Client: Which surface of the target does this binder cover?

Consultant: The target is the sulfur relay protein TusC from Methylomonas koyamae. The binder, a nanobody, covers a largely hydrophobic stretch of loop and helix, with an adjoining strand. Every structure and outcome here is predicted by computation, and none is measured.

Client: These are the starting sequences.

Target: MKSFLFVMRRPPHSGVGLAESLDALLTAAAFDQRVAVLWLDDGVLQLLAQQQPESLALKDTSAIFTALELYEVTELYLERESLQERGLVPEDLILPVRLVGRREINALIGGFAVAVPD

Nanobody: QVQLVESGGGLVQPGGSLRLSCAASGSFSSGHQMGWYRQAPGEQRESVASMYEPDSLWYADSVKGRFTISRDNAKNTVALQMNSLKPEDTAVYYCHAKEYYKYGTADYWGQGTQVTVSS

Predicted starting complex, target first:
Amino acid sequence: MKSFLFVMRRPPHSGVGLAESLDALLTAAAFDQRVAVLWLDDGVLQLLAQQQPESLALKDTSAIFTALELYEVTELYLERESLQERGLVPEDLILPVRLVGRREINALIGGFAVAVPD
Amino acid sequence: QVQLVESGGGLVQPGGSLRLSCAASGSFSSGHQMGWYRQAPGEQRESVASMYEPDSLWYADSVKGRFTISRDNAKNTVALQMNSLKPEDTAVYYCHAKEYYKYGTADYWGQGTQVTVSS
């Protein structure tokens, strides 16, 4: 069993990277691997409520939510300073996350066998 | 349907302390967070501190090091210990909870409790 940390740094809808990250997440979870997610930098914007009804935009946000729920991925981490720097509070997020300080991010990443960037 | 009840507000001198408490009278059916907001007259309501399940704490910069949020082991109760109070902490303090569902969230608010820091 390998451990995978999916590191989300990019804002929602910024190119094709989110779709590739979701495909990798689903593959690892389907093969019973340990899967966790870390949001930092502009990646925290992926967790804000979306107001775009278009199917493509909704699919991207909904696919993250659906994949996490379907495979019971519960190790959800978010860098505390990334919220502070963007004027956001944890109450703005659509998922409950474990807040991690910037000083501990490298140790968190190092605790996984594979880190997969978006 | 969750109802939040605050207690512990009042008048205190600068440098003093107060402890706010908030209890939920119902049960949450899914994951939730609880925390505190405050609003001074003529100002926007702002988040002060919050606590998620599992234990994850957040504080606004203006209160960091002075305020401590904690949860009762009986759960569904959060407290805000406020030390070294300043006149700028004067506000109505609201208990807040956010519950997370598959396709949305729900927010719950208390009626608020006044905290006045004045000599």

Consultant: Numbering runs sequentially along each chain, not by an antibody scheme. Swaps are always in the binder, and each round is compared with the parent, the best design so far.

Client: Round one swaps S to R at position 50 and T to S at position 105. In CDR2, S50 hydrogen-bonds to target E91, while T105 in CDR3 grazes target I94. Is the predicted effect on affinity positive, negative or null?

Consultant: Strongly negative, with no reliable binding pose. Arginine may be too bulky despite its complementary charge, but the two swaps cannot be separated.

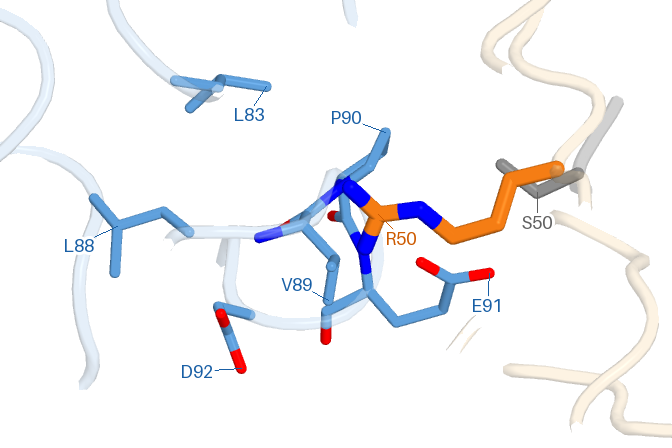
S to R at position 50, laid onto the parent's pose near target P90 and E91, with the old side chain gray, the new orange and target residues blue. Here and below, any dashes link polar atoms that lie close in one sampled model; the discussion ignores those that don't recur across predictions.

Client: Does Y to M at position 52 compromise predicted binding? This CDR2 tyrosine just brushes target V97.

Consultant: No, it about matches the parent, which stays. Methionine rests against target P90 and L99, but those contacts bring no clear gain.

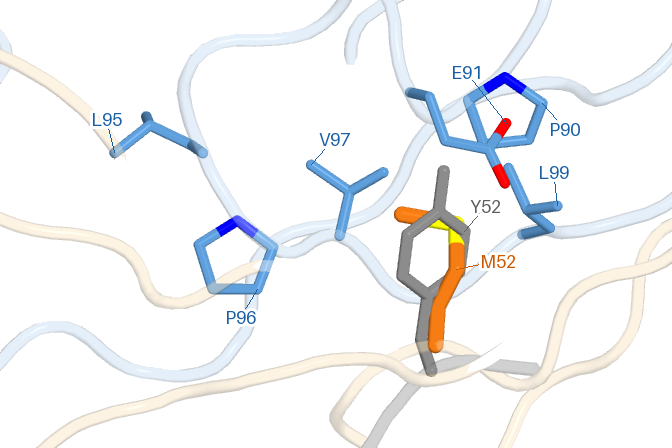
Y to M at position 52, near target P90, V97 and L99.

Client: Assume K to D at position 102, where the CDR3 lysine lightly touches target F65 and E69. Is binding predicted to drop?

Consultant: Yes, sharply, and no convincing complex forms. Aspartate probably repels E69 and lacks lysine's reach toward F65.

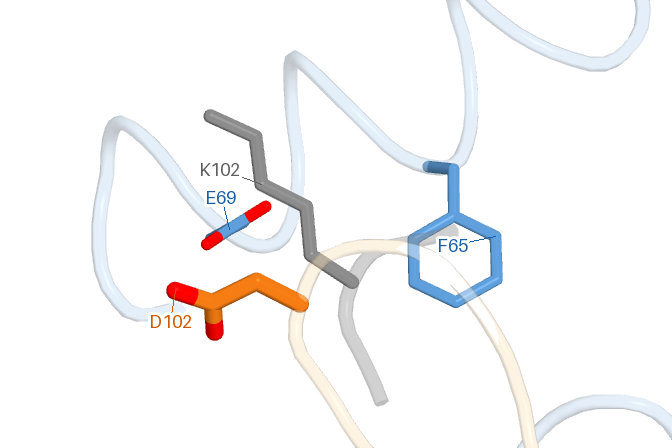
K to D at position 102, laid onto the parent's pose beside target F65 and E69.

Client: What is the predicted effect of S to D at position 50, replacing the hydroxyl that bonds to target E91?

Consultant: Strongly negative, leaving no dependable pose. A hydrogen-bond donor becomes a carboxylate facing another carboxylate, which likely repels.

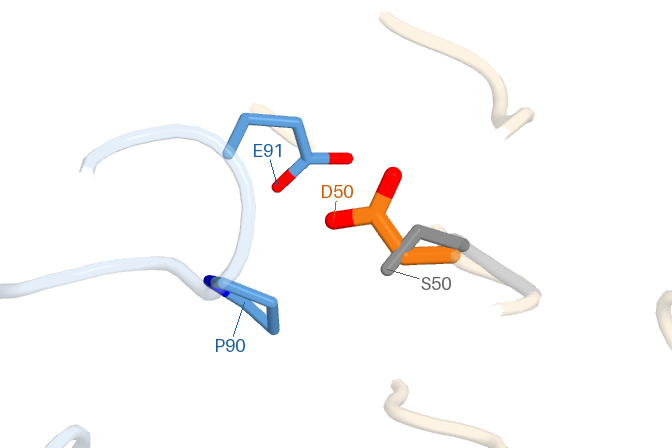
S to D at position 50, laid onto the parent's pose by target P90 and E91.

Client: Does Y to D at position 103 compromise predicted binding? This CDR3 tyrosine makes no lasting contact with the target.

Consultant: No, it's an improvement and becomes the parent. Aspartate makes no lasting contact either, and binder K98 loses its hydrogen bond to the backbone of target E91, so the contacts don't explain the gain.

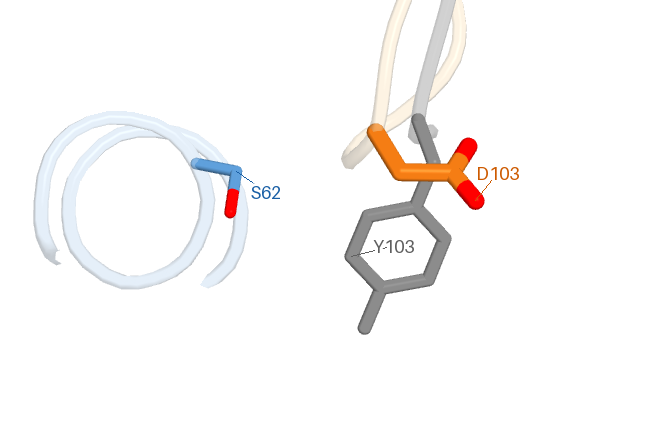
Y to D at position 103, with target S62.

Client: Suppose we swap Y to Q at position 100, where the CDR3 ring lies against target I94, L95 and P96. Is binding expected to fall?

Consultant: Yes, steeply, with no credible pose. Polar glutamine presumably cannot replace a broad ring on that hydrophobic patch.

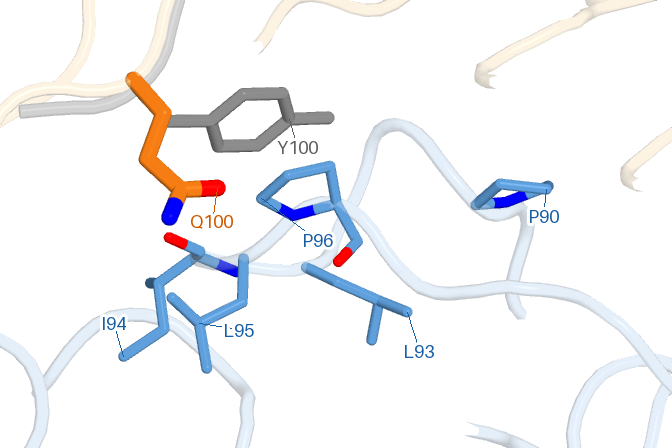
Y to Q at position 100, laid onto the parent's pose near target I94, L95 and P96.

Client: Take Y to V at position 52, E to Y at position 53 and Y to L at position 100. Y52 now leans on target P96, E53 has no stable contact, and Y100 covers that same patch. Is the predicted effect positive, negative or null?

Consultant: Strongly negative, and the pose becomes uncertain. Losing the ring at 100 is a plausible cause, given the glutamine result, but no swap is isolated.

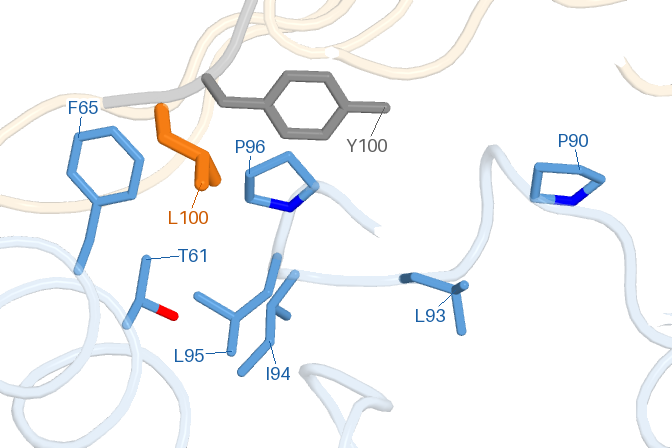
Y to L at position 100, near target F65, I94, L95 and P96.

Client: Does S to F at position 50, the hydrogen-bond partner of target E91, compromise modelled binding?

Consultant: Yes, severely, with no trustworthy pose. Arginine, aspartate and phenylalanine are all larger than serine, which suggests a tight spot suited to a small hydroxyl.

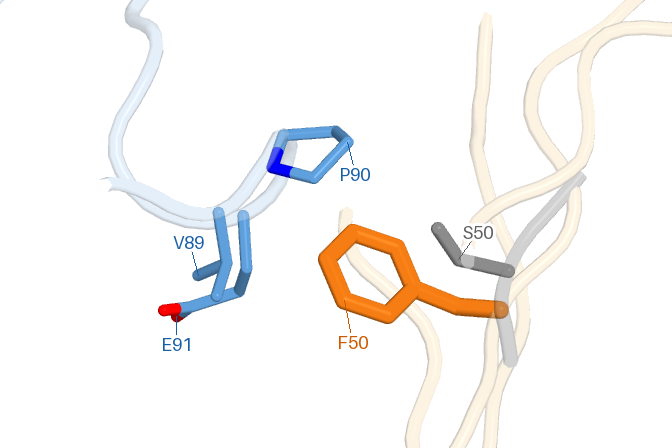
S to F at position 50, beside target V89, P90 and E91.

Client: Assume T to R at position 105, where threonine skims target I94. Is binding predicted to drop?

Consultant: Yes, heavily, and no pose is well supported. So light a contact explains little, though a long charged side chain may fit poorly beside I94.

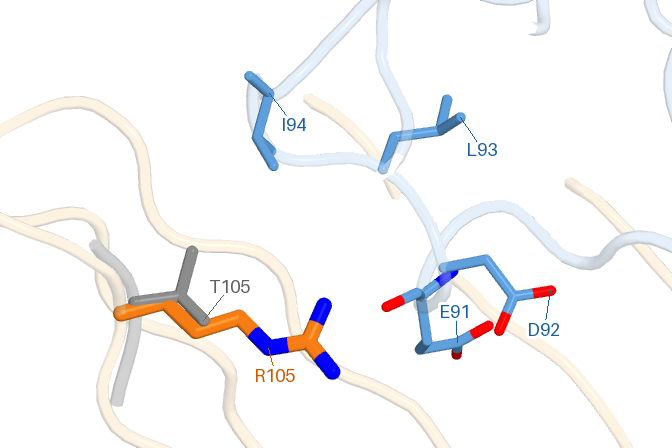
T to R at position 105, laid onto the parent's pose near target D92 and I94.

Client: What is the predicted effect of Q to L at position 33? In this parent, the CDR1 glutamine only grazes target P90 and E91.

Consultant: Positive, and this is the new parent. Leucine sits firmly against both, probably matching the proline ring and the nonpolar stem of the glutamate.

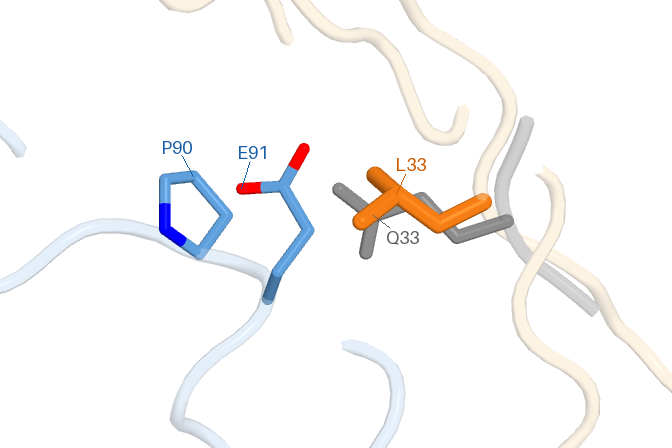
Q to L at position 33, against target P90 and E91.

Client: Does K to R at position 102 compromise predicted binding? The lysine now rests on target F65.

Consultant: No, it roughly matches the parent, so lysine stays. Arginine keeps the F65 contact and adds a salt bridge to target E69. Either long, positive side chain seems to serve, unlike aspartate.

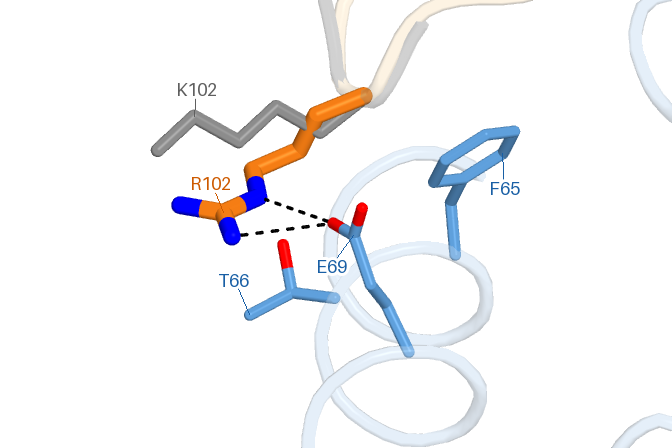
K to R at position 102, with target F65 and E69.

Client: Suppose S to F at position 56. This CDR2 serine hydrogen-bonds to the backbone of target V97 and L99 and touches R98. Is binding expected to weaken?

Consultant: Yes, greatly, with no reliable pose. Phenylalanine has no hydroxyl to offer and probably crowds the strand.

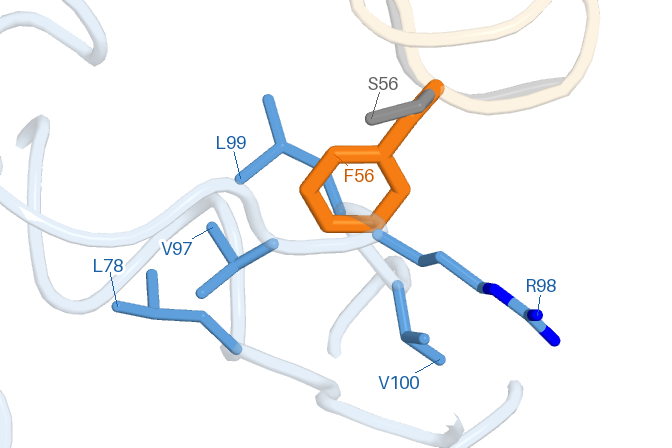
S to F at position 56, laid onto the parent's pose by target V97, R98 and L99.

Client: The backbone of L57 in CDR2 hydrogen-bonds to target R80. Is the predicted effect of L to P at position 57 positive, negative or null?

Consultant: Essentially null, so the parent stands. Proline only brushes target R80 and L99. Binder S50 loses its bond to target E91 and S56 its bond to V97, while binder K98 regains the E91 backbone. Evidently no one of those lost bonds is indispensable.

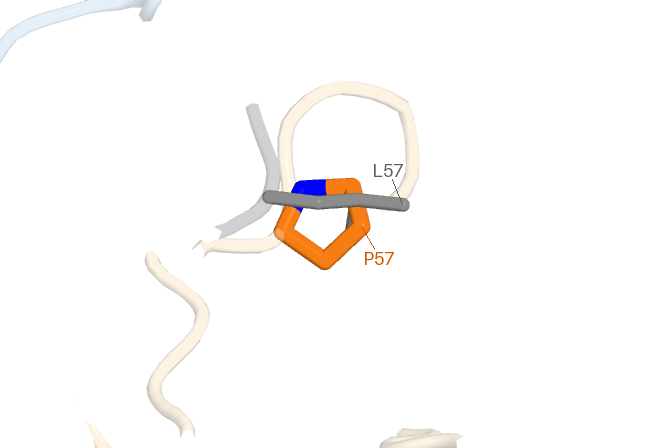
L to P at position 57, with no target residue near enough to draw.

Client: Consider Y to M at position 52, L to V at position 57 and Y to S at position 101. Y52 touches target P96, L57 bonds to R80, and Y101 in CDR3 grazes F65. Do they compromise predicted binding?

Consultant: No, they improve it, and all three carry forward. M52 and V57 keep those contacts, S101 has no steady one, and binder S56 loses its bond to target V97. That doesn't explain the gain, and methionine alone was neutral in an earlier parent.

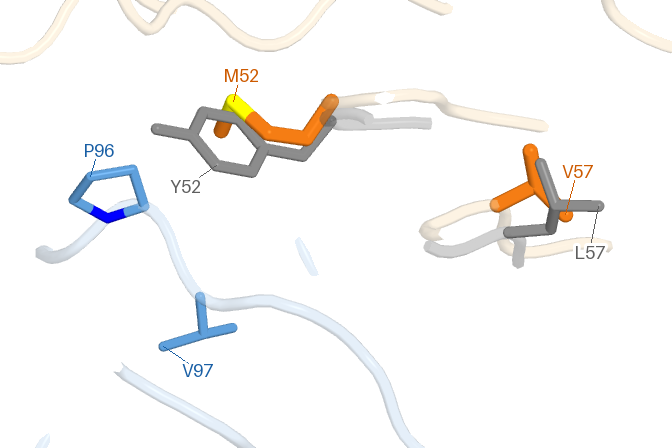
Y to M at position 52 and L to V at position 57, with target P96 and V97.

Client: Assume L to G at position 33, where leucine presses on target P90 and E91. Is binding predicted to drop?

Consultant: Yes, by a wide margin. Glycine holds neither residue, and binder S47 in the framework loses a hydrogen bond to E91. Removing the side chain likely leaves a gap.

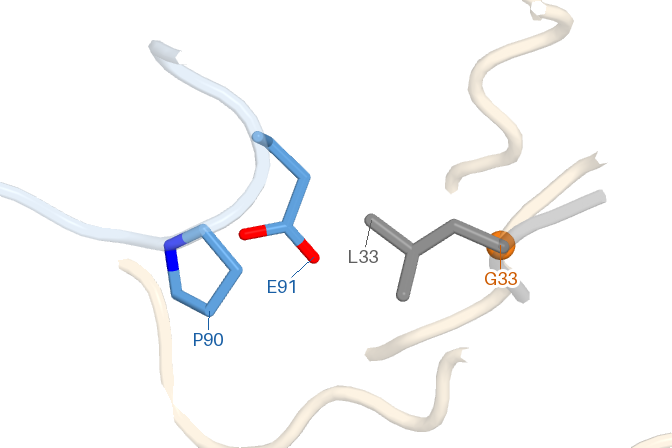
L to G at position 33, by target P90 and E91.

Client: Combine L to G at position 33 with Y to F at position 59 and S to P at position 101. L33 meets target P90 and E91, Y59 in CDR2 skims Q84, and S101 has no steady partner. What is the predicted effect?

Consultant: Strongly negative, without a convincing pose. Glycine alone is already costly, so this says little about the other two.

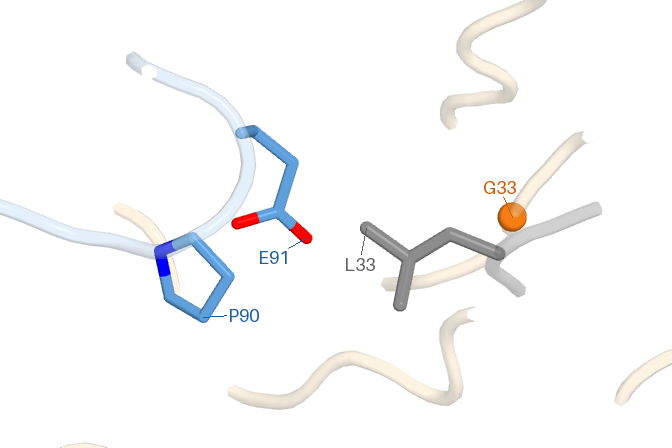
L to G at position 33 in the combined variant, near target P90 and E91.

Client: Does L to V at position 33, again at the contact with target P90 and E91, compromise predicted binding?

Consultant: Yes, badly. Valine just reaches E91, and binder T105 loses target I94. New contacts, from binder S30 to target F65 and binder M52 to target P90 and V97, don't compensate. Leucine's length seems to matter as well as its hydrophobicity.

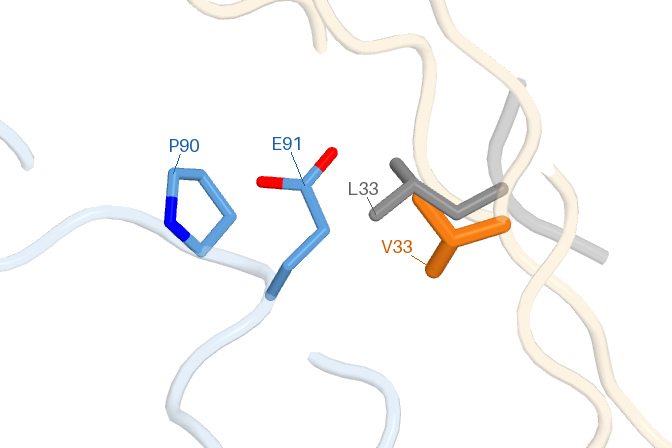
L to V at position 33, beside target P90 and E91.

Client: Suppose S to I at position 29, in CDR1, and P to D at position 54, in CDR2. Neither old residue steadily touches the target. Is binding expected to fall?

Consultant: No, it's predicted to rise, giving a new parent. I29 has no steady contact, while D54 lies against target R98. Binder S50 gains target P90, M52 shifts from P96 to P90 and L99, and T105 loses I94. Charge attraction to R98 may help, but neither swap is tested alone.

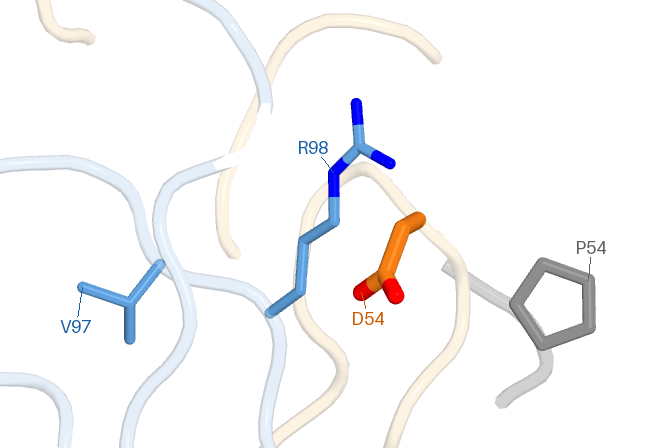
P to D at position 54 near target V97 and R98, with the old binder laid onto the new pose.

Client: Take V to P at position 57, Y to F at position 100 and S to L at position 101. V57 bonds to target R80 through its backbone, Y100 covers F65, I94, L95 and P96, and S101 brushes F65. Is the predicted effect positive, negative or null?

Consultant: Negative, so the parent stays. P57 only grazes R80 and L99, F100 keeps the patch except F65, and L101 has no steady contact. Binder S50 loses target P90, and M52 returns from P90 and L99 to P96. Thinner packing may be responsible, but no single swap can be blamed.

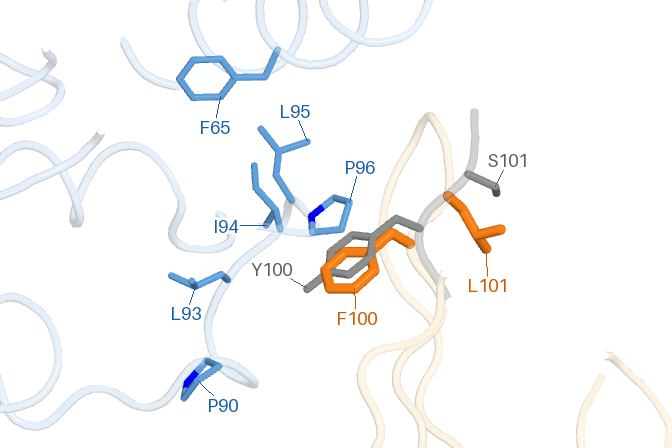
Y to F at position 100 and S to L at position 101, near target F65, I94, L95 and P96.

Client: Which design comes out best overall?

Consultant: The one from round eighteen, carrying I29, L33, M52, D54, V57, S101 and D103. It is predicted to bind far better than the start, with a confidently modelled interface.

Final sequence: QVQLVESGGGLVQPGGSLRLSCAASGSFISGHLMGWYRQAPGEQRESVASMMEDDSVWYADSVKGRFTISRDNAKNTVALQMNSLKPEDTAVYYCHAKEYSKDGTADYWGQGTQVTVSS

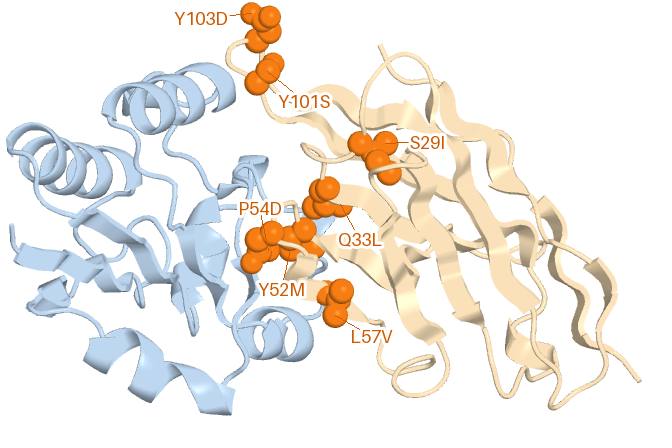
The final complex, with the target pale blue, the binder pale orange and side chains that differ from the start as orange spheres.

Client: So what does this target want from a binder?

Consultant: The predictions favor close packing around target P90 and E91, with leucine at binder position 33 and a small serine at 50, supported by Y37, S47, W58, H96 and K98. They favor tyrosine at 100 over target F65 and I94 to P96, serine at 56 against the L99 backbone, and a long positive side chain at 102 near F65 and E69. Aspartate at 54 and 103 belongs to the best design, though its role is less clear.

The predictions disfavor shrinking 33, enlarging 50 or 56, removing the ring at 100, placing acid at 50 or 102, and arginine at 105. An added contact, even a salt bridge, does not necessarily improve predicted binding.